# Mutating a minibinder against a group II intron maturase-specific domain

The starting design was a helical minibinder of 91 residues, set against a group II intron maturase-specific domain-containing protein from Spirochaetaceae. All structures and binding effects described here were computed, and none was measured.

Target sequence, possibly a single domain of the protein: MVIPQKKKLKKLEDRIRLITRRNRGVRIGTVIRELNSVFRGWIGYFARGSMKKYLGQLKEWTRRRIRQYLWKQWKNGKNRKHRLRQLGVSNSSLKSWKLGSNSYWKMSRSMNYLISNEVLHNHFGLLDVADFYKRLHAKRMESDRVVLDWRYHSLFS

Starting binder: DSEELRRLVRAVEDYLASRSKESGDDAIRALKEYMENNDVDDEDDVDQIFPLVMRSANIDDDEDDEDDAEEIRELLRRLERKERKKKKKKQ

Predicted starting complex, target first:
Amino acid sequence: MVIPQKKKLKKLEDRIRLITRRNRGVRIGTVIRELNSVFRGWIGYFARGSMKKYLGQLKEWTRRRIRQYLWKQWKNGKNRKHRLRQLGVSNSSLKSWKLGSNSYWKMSRSMNYLISNEVLHNHFGLLDVADFYKRLHAKRMESDRVVLDWRYHSLFS
Amino acid sequence: DSEELRRLVRAVEDYLASRSKESGDDAIRALKEYMENNDVDDEDDVDQIFPLVMRSANIDDDEDDEDDAEEIRELLRRLERKERKKKKKKQ
Repeated sequence: MVIPQKKKLKKLEDRIRLITRRNRGVRIGTVIRELNSVFRGWIGYFARGSMKKYLGQLKEWTRRRIRQYLWKQWKNGKNRKHRLRQLGVSNSSLKSWKLGSNSYWKMSRSMNYLISNEVLHNHFGLLDVADFYKRLHAKRMESDRVVLDWRYHSLFS
Repeated sequence: DSEELRRLVRAVEDYLASRSKESGDDAIRALKEYMENNDVDDEDDVDQIFPLVMRSANIDDDEDDEDDAEEIRELLRRLERKERKKKKKKQ
């Protein structure tokens, strides 16, 4: 009996939510390592399926959760400015944004610009799950082609 | 704000009514916009709705969509109730 794909994906999403809970209080490096382990374990299992669009959206959801984890961990506008400077954001760019939590209601987009996708994946080491899937999917299609070619030659020799 | 919430609710309800690819893309876009403009908690209903719509719109595994629809509508109702309470407290 095959478990429905949606139910398996719900388990993956639930695990991501638990790992990235903002109230955990653990270092971001631990959160990223746990996420990457989950991604490698689950995506390798599903690499032969048609999951490109789903994983593209899952990575955006995961990025948002990590951005909010960092924002909470940094606590206030002074520390957020300090951390963003360490990540290479210019002082002039920082003046354009209100970094305090109370002023963020309409300025929450600042997290997407200030903590870029490049920062998440290259500085913090978050695995790009959609890219990882794409590479594994292509590799498995190539491997299947080689096996079929070998078997075809055996049958006719 | 309440206008942004109304756009989100309408987009998700339009998706649940039509189940088209275009309405699904619209619902996902509305969810992303809401989450980018609001400090959405780990347990906020929007954070629970996004994966449900993401699965529903992108995965066709012959499961009954009515269970997903009921869950999504309940989460939308909860979100609307919570936003009304936040609006009253700000006054």

The binder lay across a largely helical, basic surface. Along its helix 3, D47, F50 and P51 gathered around target W61, M54 rested against target Y54, Q57 and L58, and R55 paired with target E13. From helix 2, D25 and K32 formed salt bridges with target K53 and E60, respectively. Each mutant was compared with the parent, meaning the best design up to that point.

## D60E/D62S

D60E/D62S was predicted to leave the binder better able to bind the target. Neither loop position held a lasting target contact before or after. Elsewhere, binder D39 gained hydrogen bonds to the backbone of target Y104 and W105, and the binder V40 backbone bonded to target R64. The benefit may have been indirect, and could not be assigned to either mutation. Both were carried forward.

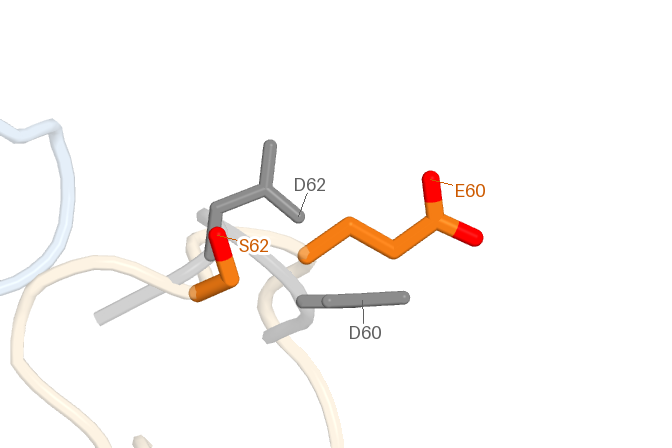
The D60E/D62S site, with old side chains gray and new ones orange; target residues, blue in other close-ups, are too distant to appear. In every panel, a dashed line is a polar contact in that particular model; a bond that most other predictions lack is treated as absent in the text.

## D25K

D25K was modelled as binding far less tightly than the parent. Binder D25 had formed a salt bridge with target K53, and the mutant could not be placed reliably on the target. Reversing the charge probably turned an attraction into a repulsion. D25 was retained.

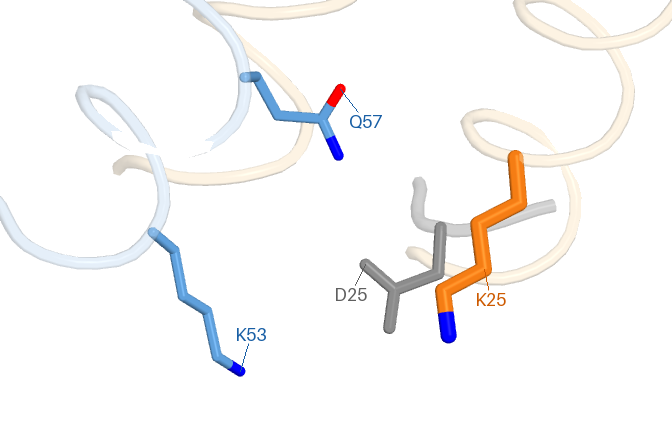
D25K beside target K53 and Q57.

## I59T/D61N

The computed effect of I59T/D61N on binding was neutral. In the binder loop, I59 had lain against target Q5, K6, L9 and Y54, whereas the smaller threonine reached only K6. Binder D61 had engaged target P4, Q5 and K6, while asparagine found no steady partner. These loop contacts therefore seemed dispensable or replaceable. The parent was kept.

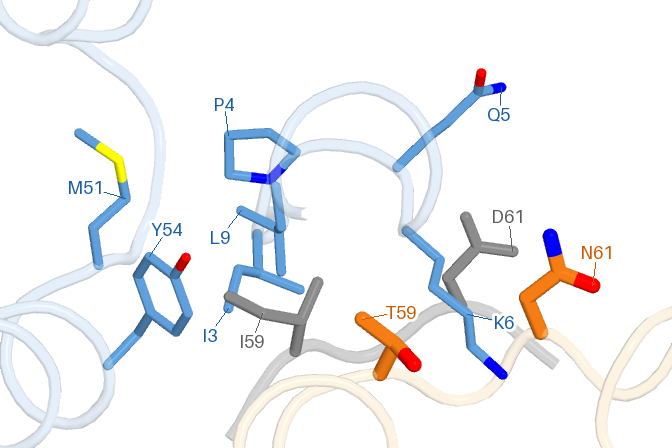
I59T/D61N with target P4, Q5, K6, L9 and Y54.

## D42E/I59P

Placed in the parent, D42E/I59P appeared strongly unfavorable to predicted binding. Binder D42 had made salt bridges with target R22 and R65 and hydrogen bonded to the R22 backbone. No trustworthy complex emerged for the mutant. The longer glutamate may have fitted poorly, or proline may have distorted the loop beside target L9 and Y54. Both mutations were dropped.

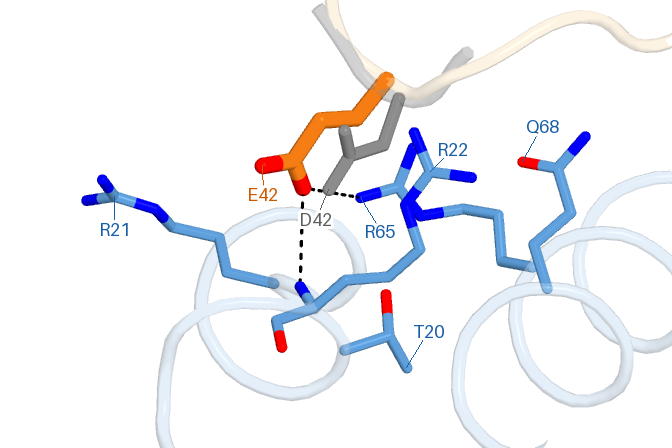
D42E among target R21, R22, R65 and Q68.

## D25Q

Against D25Q, the parent was expected to remain much the better binder. The neutral glutamine gave up the salt bridge to target K53 and hydrogen bonded to target Q57 instead. Binder D39 also lost its bonds to the target backbone, although binder E36 gained a salt bridge to target R64. Taken with D25K, this suggested that position 25 needed a negative charge, and that polarity alone was insufficient.

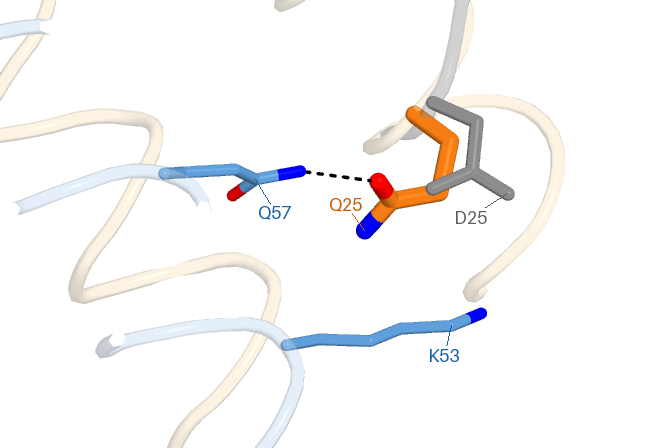
D25Q with target K53 and Q57.

## E36K/F50L

For E36K/F50L, predicted affinity was far lower than the parent's. Binder E36 had only grazed target W105, S108 and N112, while binder F50 had packed against target W61. The mutant's placement was uncertain. Losing an aromatic partner for the tryptophan and adding positive charge near a basic surface were both plausible causes. Neither mutation was kept.

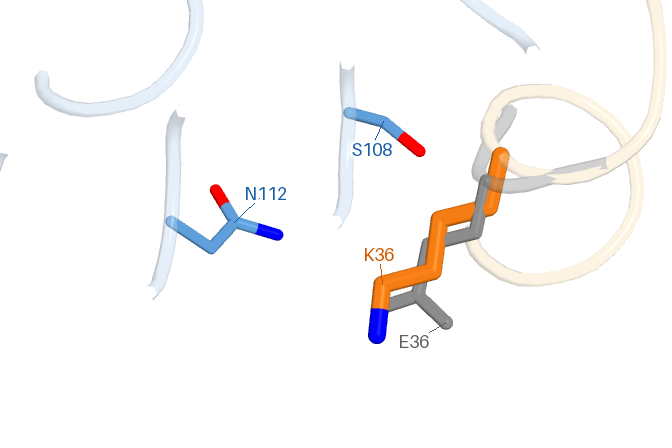
E36K overlaid on the parent's pose, near target S108 and N112.

## D25W/N58D

D25W/N58D was predicted to leave the binder much less able to bind. Tryptophan lay against target K53 and Q57 but could not replace the salt bridge. Binder N58 had touched target K53 and Y54 and hydrogen bonded to Q57, whereas aspartate bonded only to the Y54 backbone. The result fitted a need for an acid at position 25, though N58D may have contributed. The parent stood.

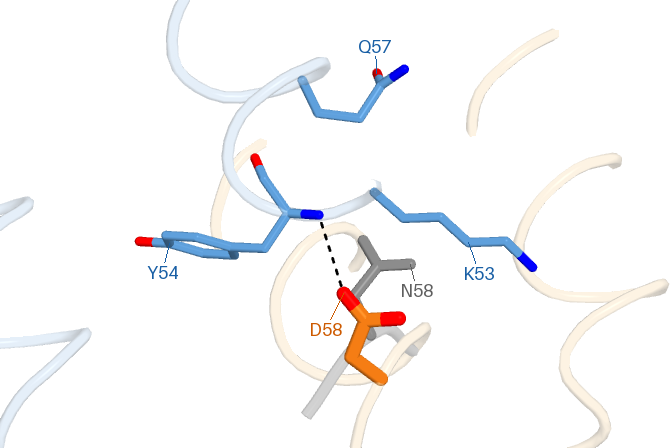
N58D beside target K53, Y54 and Q57.

## R55K

R55K was computed to bind far less tightly than the parent. Binder R55 had stretched along target K6, L9, K10 and E13, bonding to the K6 backbone while forming a salt bridge with E13. The lysine mutant had no dependable pose and was discarded. Since the charge was unchanged, arginine's reach and its branched, hydrogen-bonding guanidinium group probably mattered.

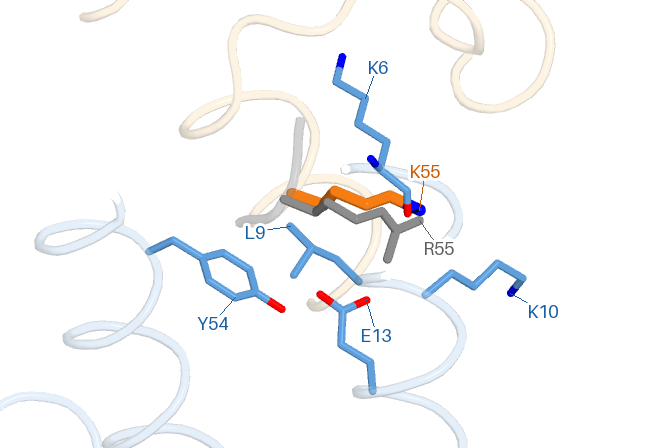
R55K among target K6, L9, K10, E13 and Y54.

## M35Q/D47E

The modelled effect of M35Q/D47E on binding was detrimental. Binder M35 had packed against target R64, while glutamine hydrogen bonded to it and leaned on target W105. Binder E47 kept the aspartate's hydrogen bond to target W61 and salt bridge to R65, but its packing moved from W61 to W105. Hydrogen bonds from binder D39 and V40 also disappeared. A looser fit around W61 was one possible explanation, and the pair was set aside.

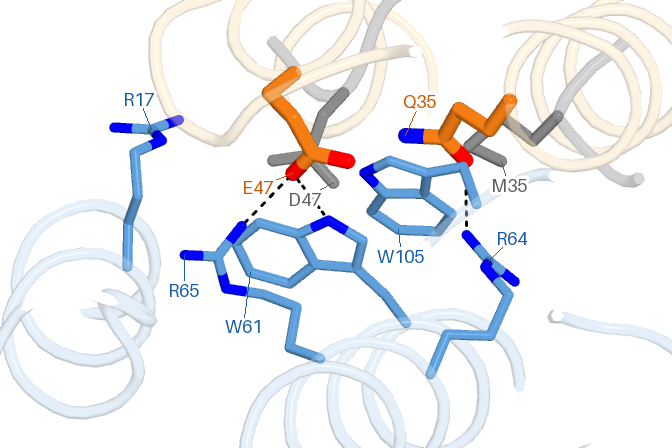
M35Q/D47E with target R17, W61, R64, R65 and W105.

## P51R

In the parent, P51R appeared favorable to predicted binding. Arginine preserved the proline's packing against target E13 and W61, and added salt bridges to target E13 and D14 and a hydrogen bond to the K10 backbone. Reaching this acidic patch apparently outweighed both the nearby positive charges of target K10 and R17 and the loss of binder D39's hydrogen bonds. P51R was carried forward.

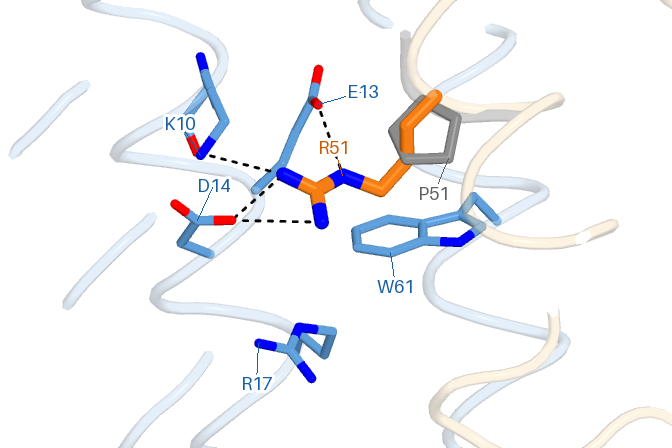
P51R among target K10, E13, D14, R17 and W61.

## V40P/R51P/M54V

V40P/R51P/M54V was expected to roughly match the parent as a binder. Position 40 lost contact with target R64, the restored P51 gave up the salt bridges to target E13 and D14, and V54 kept target Y54 and Q57 but no longer reached E13 or L58. New bonds from binder K32 to target Q57 and from binder D47 to target R17 may have compensated, though the contacts did not fully explain the tie. The parent kept R51.

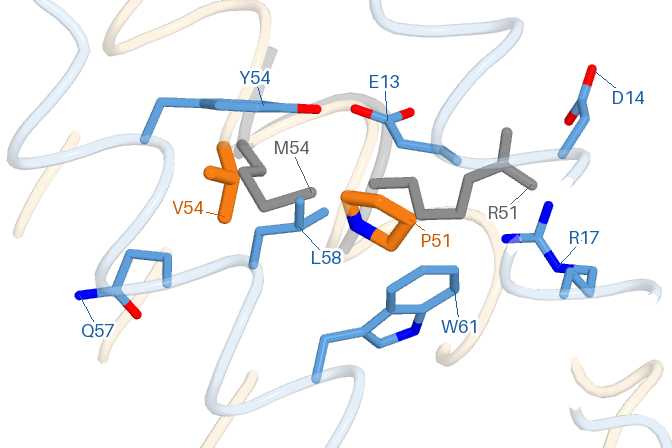
R51P and M54V with target E13, D14, R17, Y54, Q57, L58 and W61.

## D42Y/D47N/E63D

Computed affinity for D42Y/D47N/E63D was far below the parent's. Binder D42 and D47 had both paired with target R65, and D47 had also bonded to target W61, while binder E63 had no stable contact. The mutant could not be positioned with confidence and was dropped. Removing the acids facing R65 was a likely cause, although no mutation was tested alone.

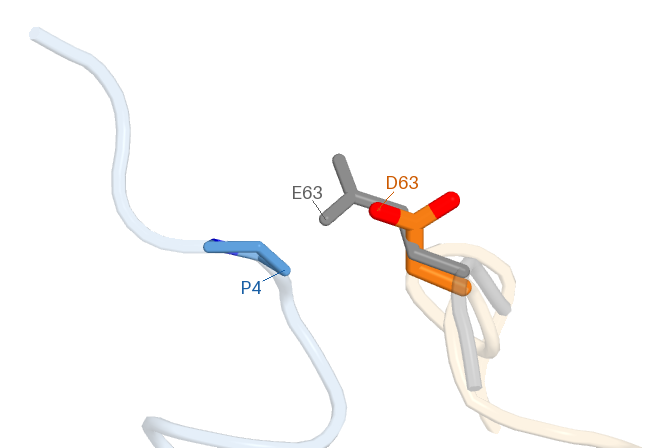
E63D overlaid on the parent's pose, near target P4.

## N37D/D39N/D47F

N37D/D39N/D47F was predicted to leave the binder far less able to bind. Binder N37 and D39 had only brushed the target. Phenylalanine at position 47 could supply neither the side-chain hydrogen bond to target W61 nor the charge for R65, which made it the main suspect. With no reliable mutant complex, that remained an inference. The parent was unchanged.

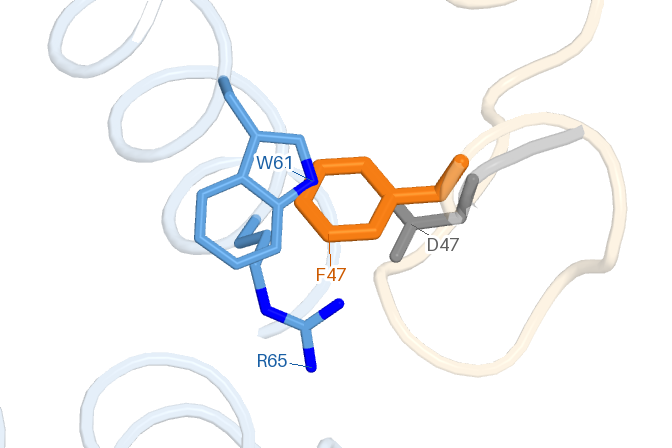
D47F overlaid on the parent's pose, beside target W61 and R65.

## M35A/N37T/F50V

M35A/N37T/F50V was modelled as binding much less tightly than the parent. Binder M35 had covered target R64 and binder F50 had met target W61, while N37 was peripheral. The mutant's binding mode was unresolved, but the shorter side chains plausibly left gaps. As with F50L, losing the ring accompanied a large drop without being isolated as its cause. None of these mutations was adopted.

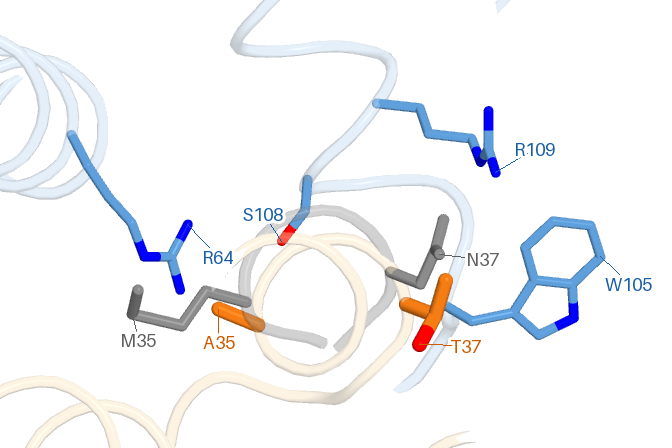
M35A and N37T overlaid on the parent's pose, near target R64, W105, S108 and R109.

## N38G/V40P/N58L

The predicted effect of N38G/V40P/N58L on binding was favorable. Binder N38 had scarcely reached target W105, whereas the G38 backbone hydrogen bonded to it. Position 40 moved from target R64 to W105 and K106. Binder L58 stayed against target K53 and Y54 and replaced the hydrogen bond to Q57 with packing.

The pose shifted too: binder M35 moved onto target W105, binder E36 paired with target R109, and binder D42 released target R21 and R65. Flexible glycine and rigid proline may have reshaped the turn into helix 3, while leucine offered a nonpolar surface to Y54. Their contributions could not be separated, and all three were carried forward.

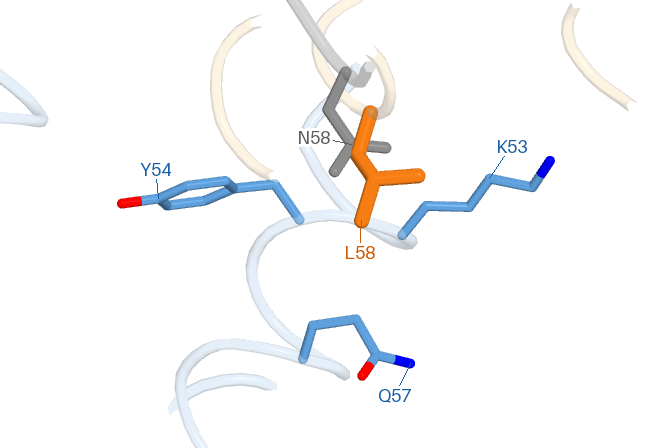
N58L beside target K53, Y54 and Q57.

## M54A

M54A appeared unfavorable to computed binding. Binder M54 had spanned target Y54, Q57 and L58, but alanine only skimmed Y54. Contacts from binder E36 to target R109 and from binder I59 to target M51 were also lost. A methyl group was probably too small to cover this patch, and M54 was retained.

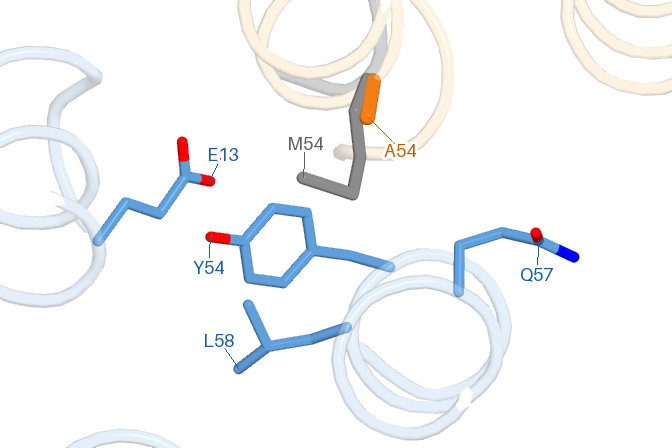
M54A with target E13, Y54, Q57 and L58.

## The resulting design and the target's preferences

The best design carried N38G/V40P/P51R/N58L/D60E/D62S. It was predicted to bind far better than the starting design, with a confidently modelled interface.

Final binder: DSEELRRLVRAVEDYLASRSKESGDDAIRALKEYMENGDPDDEDDVDQIFRLVMRSALIEDSEDDEDDAEEIRELLRRLERKERKKKKKKQ

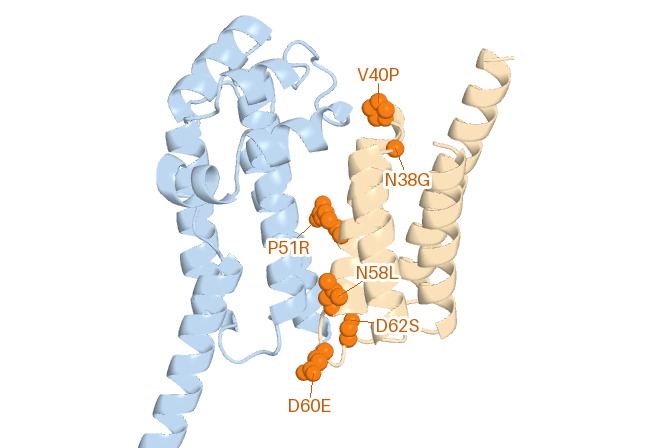
The whole final complex, with the target pale blue, the binder pale orange and side chains that differ from the start as orange spheres.

The predictions favored charges matched to their local partners. The clearest cases were aspartate at binder position 25, facing target K53, and arginine at 55, facing target E13. Arginine at 51, beside target E13 and D14, also helped, although one combination did about as well without it.

Between these charges, the models favored a substantial nonpolar side chain at binder position 54, against target Y54 and Q57. Evidence from combined mutations supported binder D47 and F50 around target W61, and binder L58 by target Y54 together with G38 and P40 by target W105. The binder loop at positions 59 to 62 tolerated several polar replacements.

The predictions argued against neutralizing or reversing the charge at binder position 25, substituting lysine at 55, or trimming 54 to alanine. Less directly, they also argued against replacing D47 or removing the aromatic ring at 50.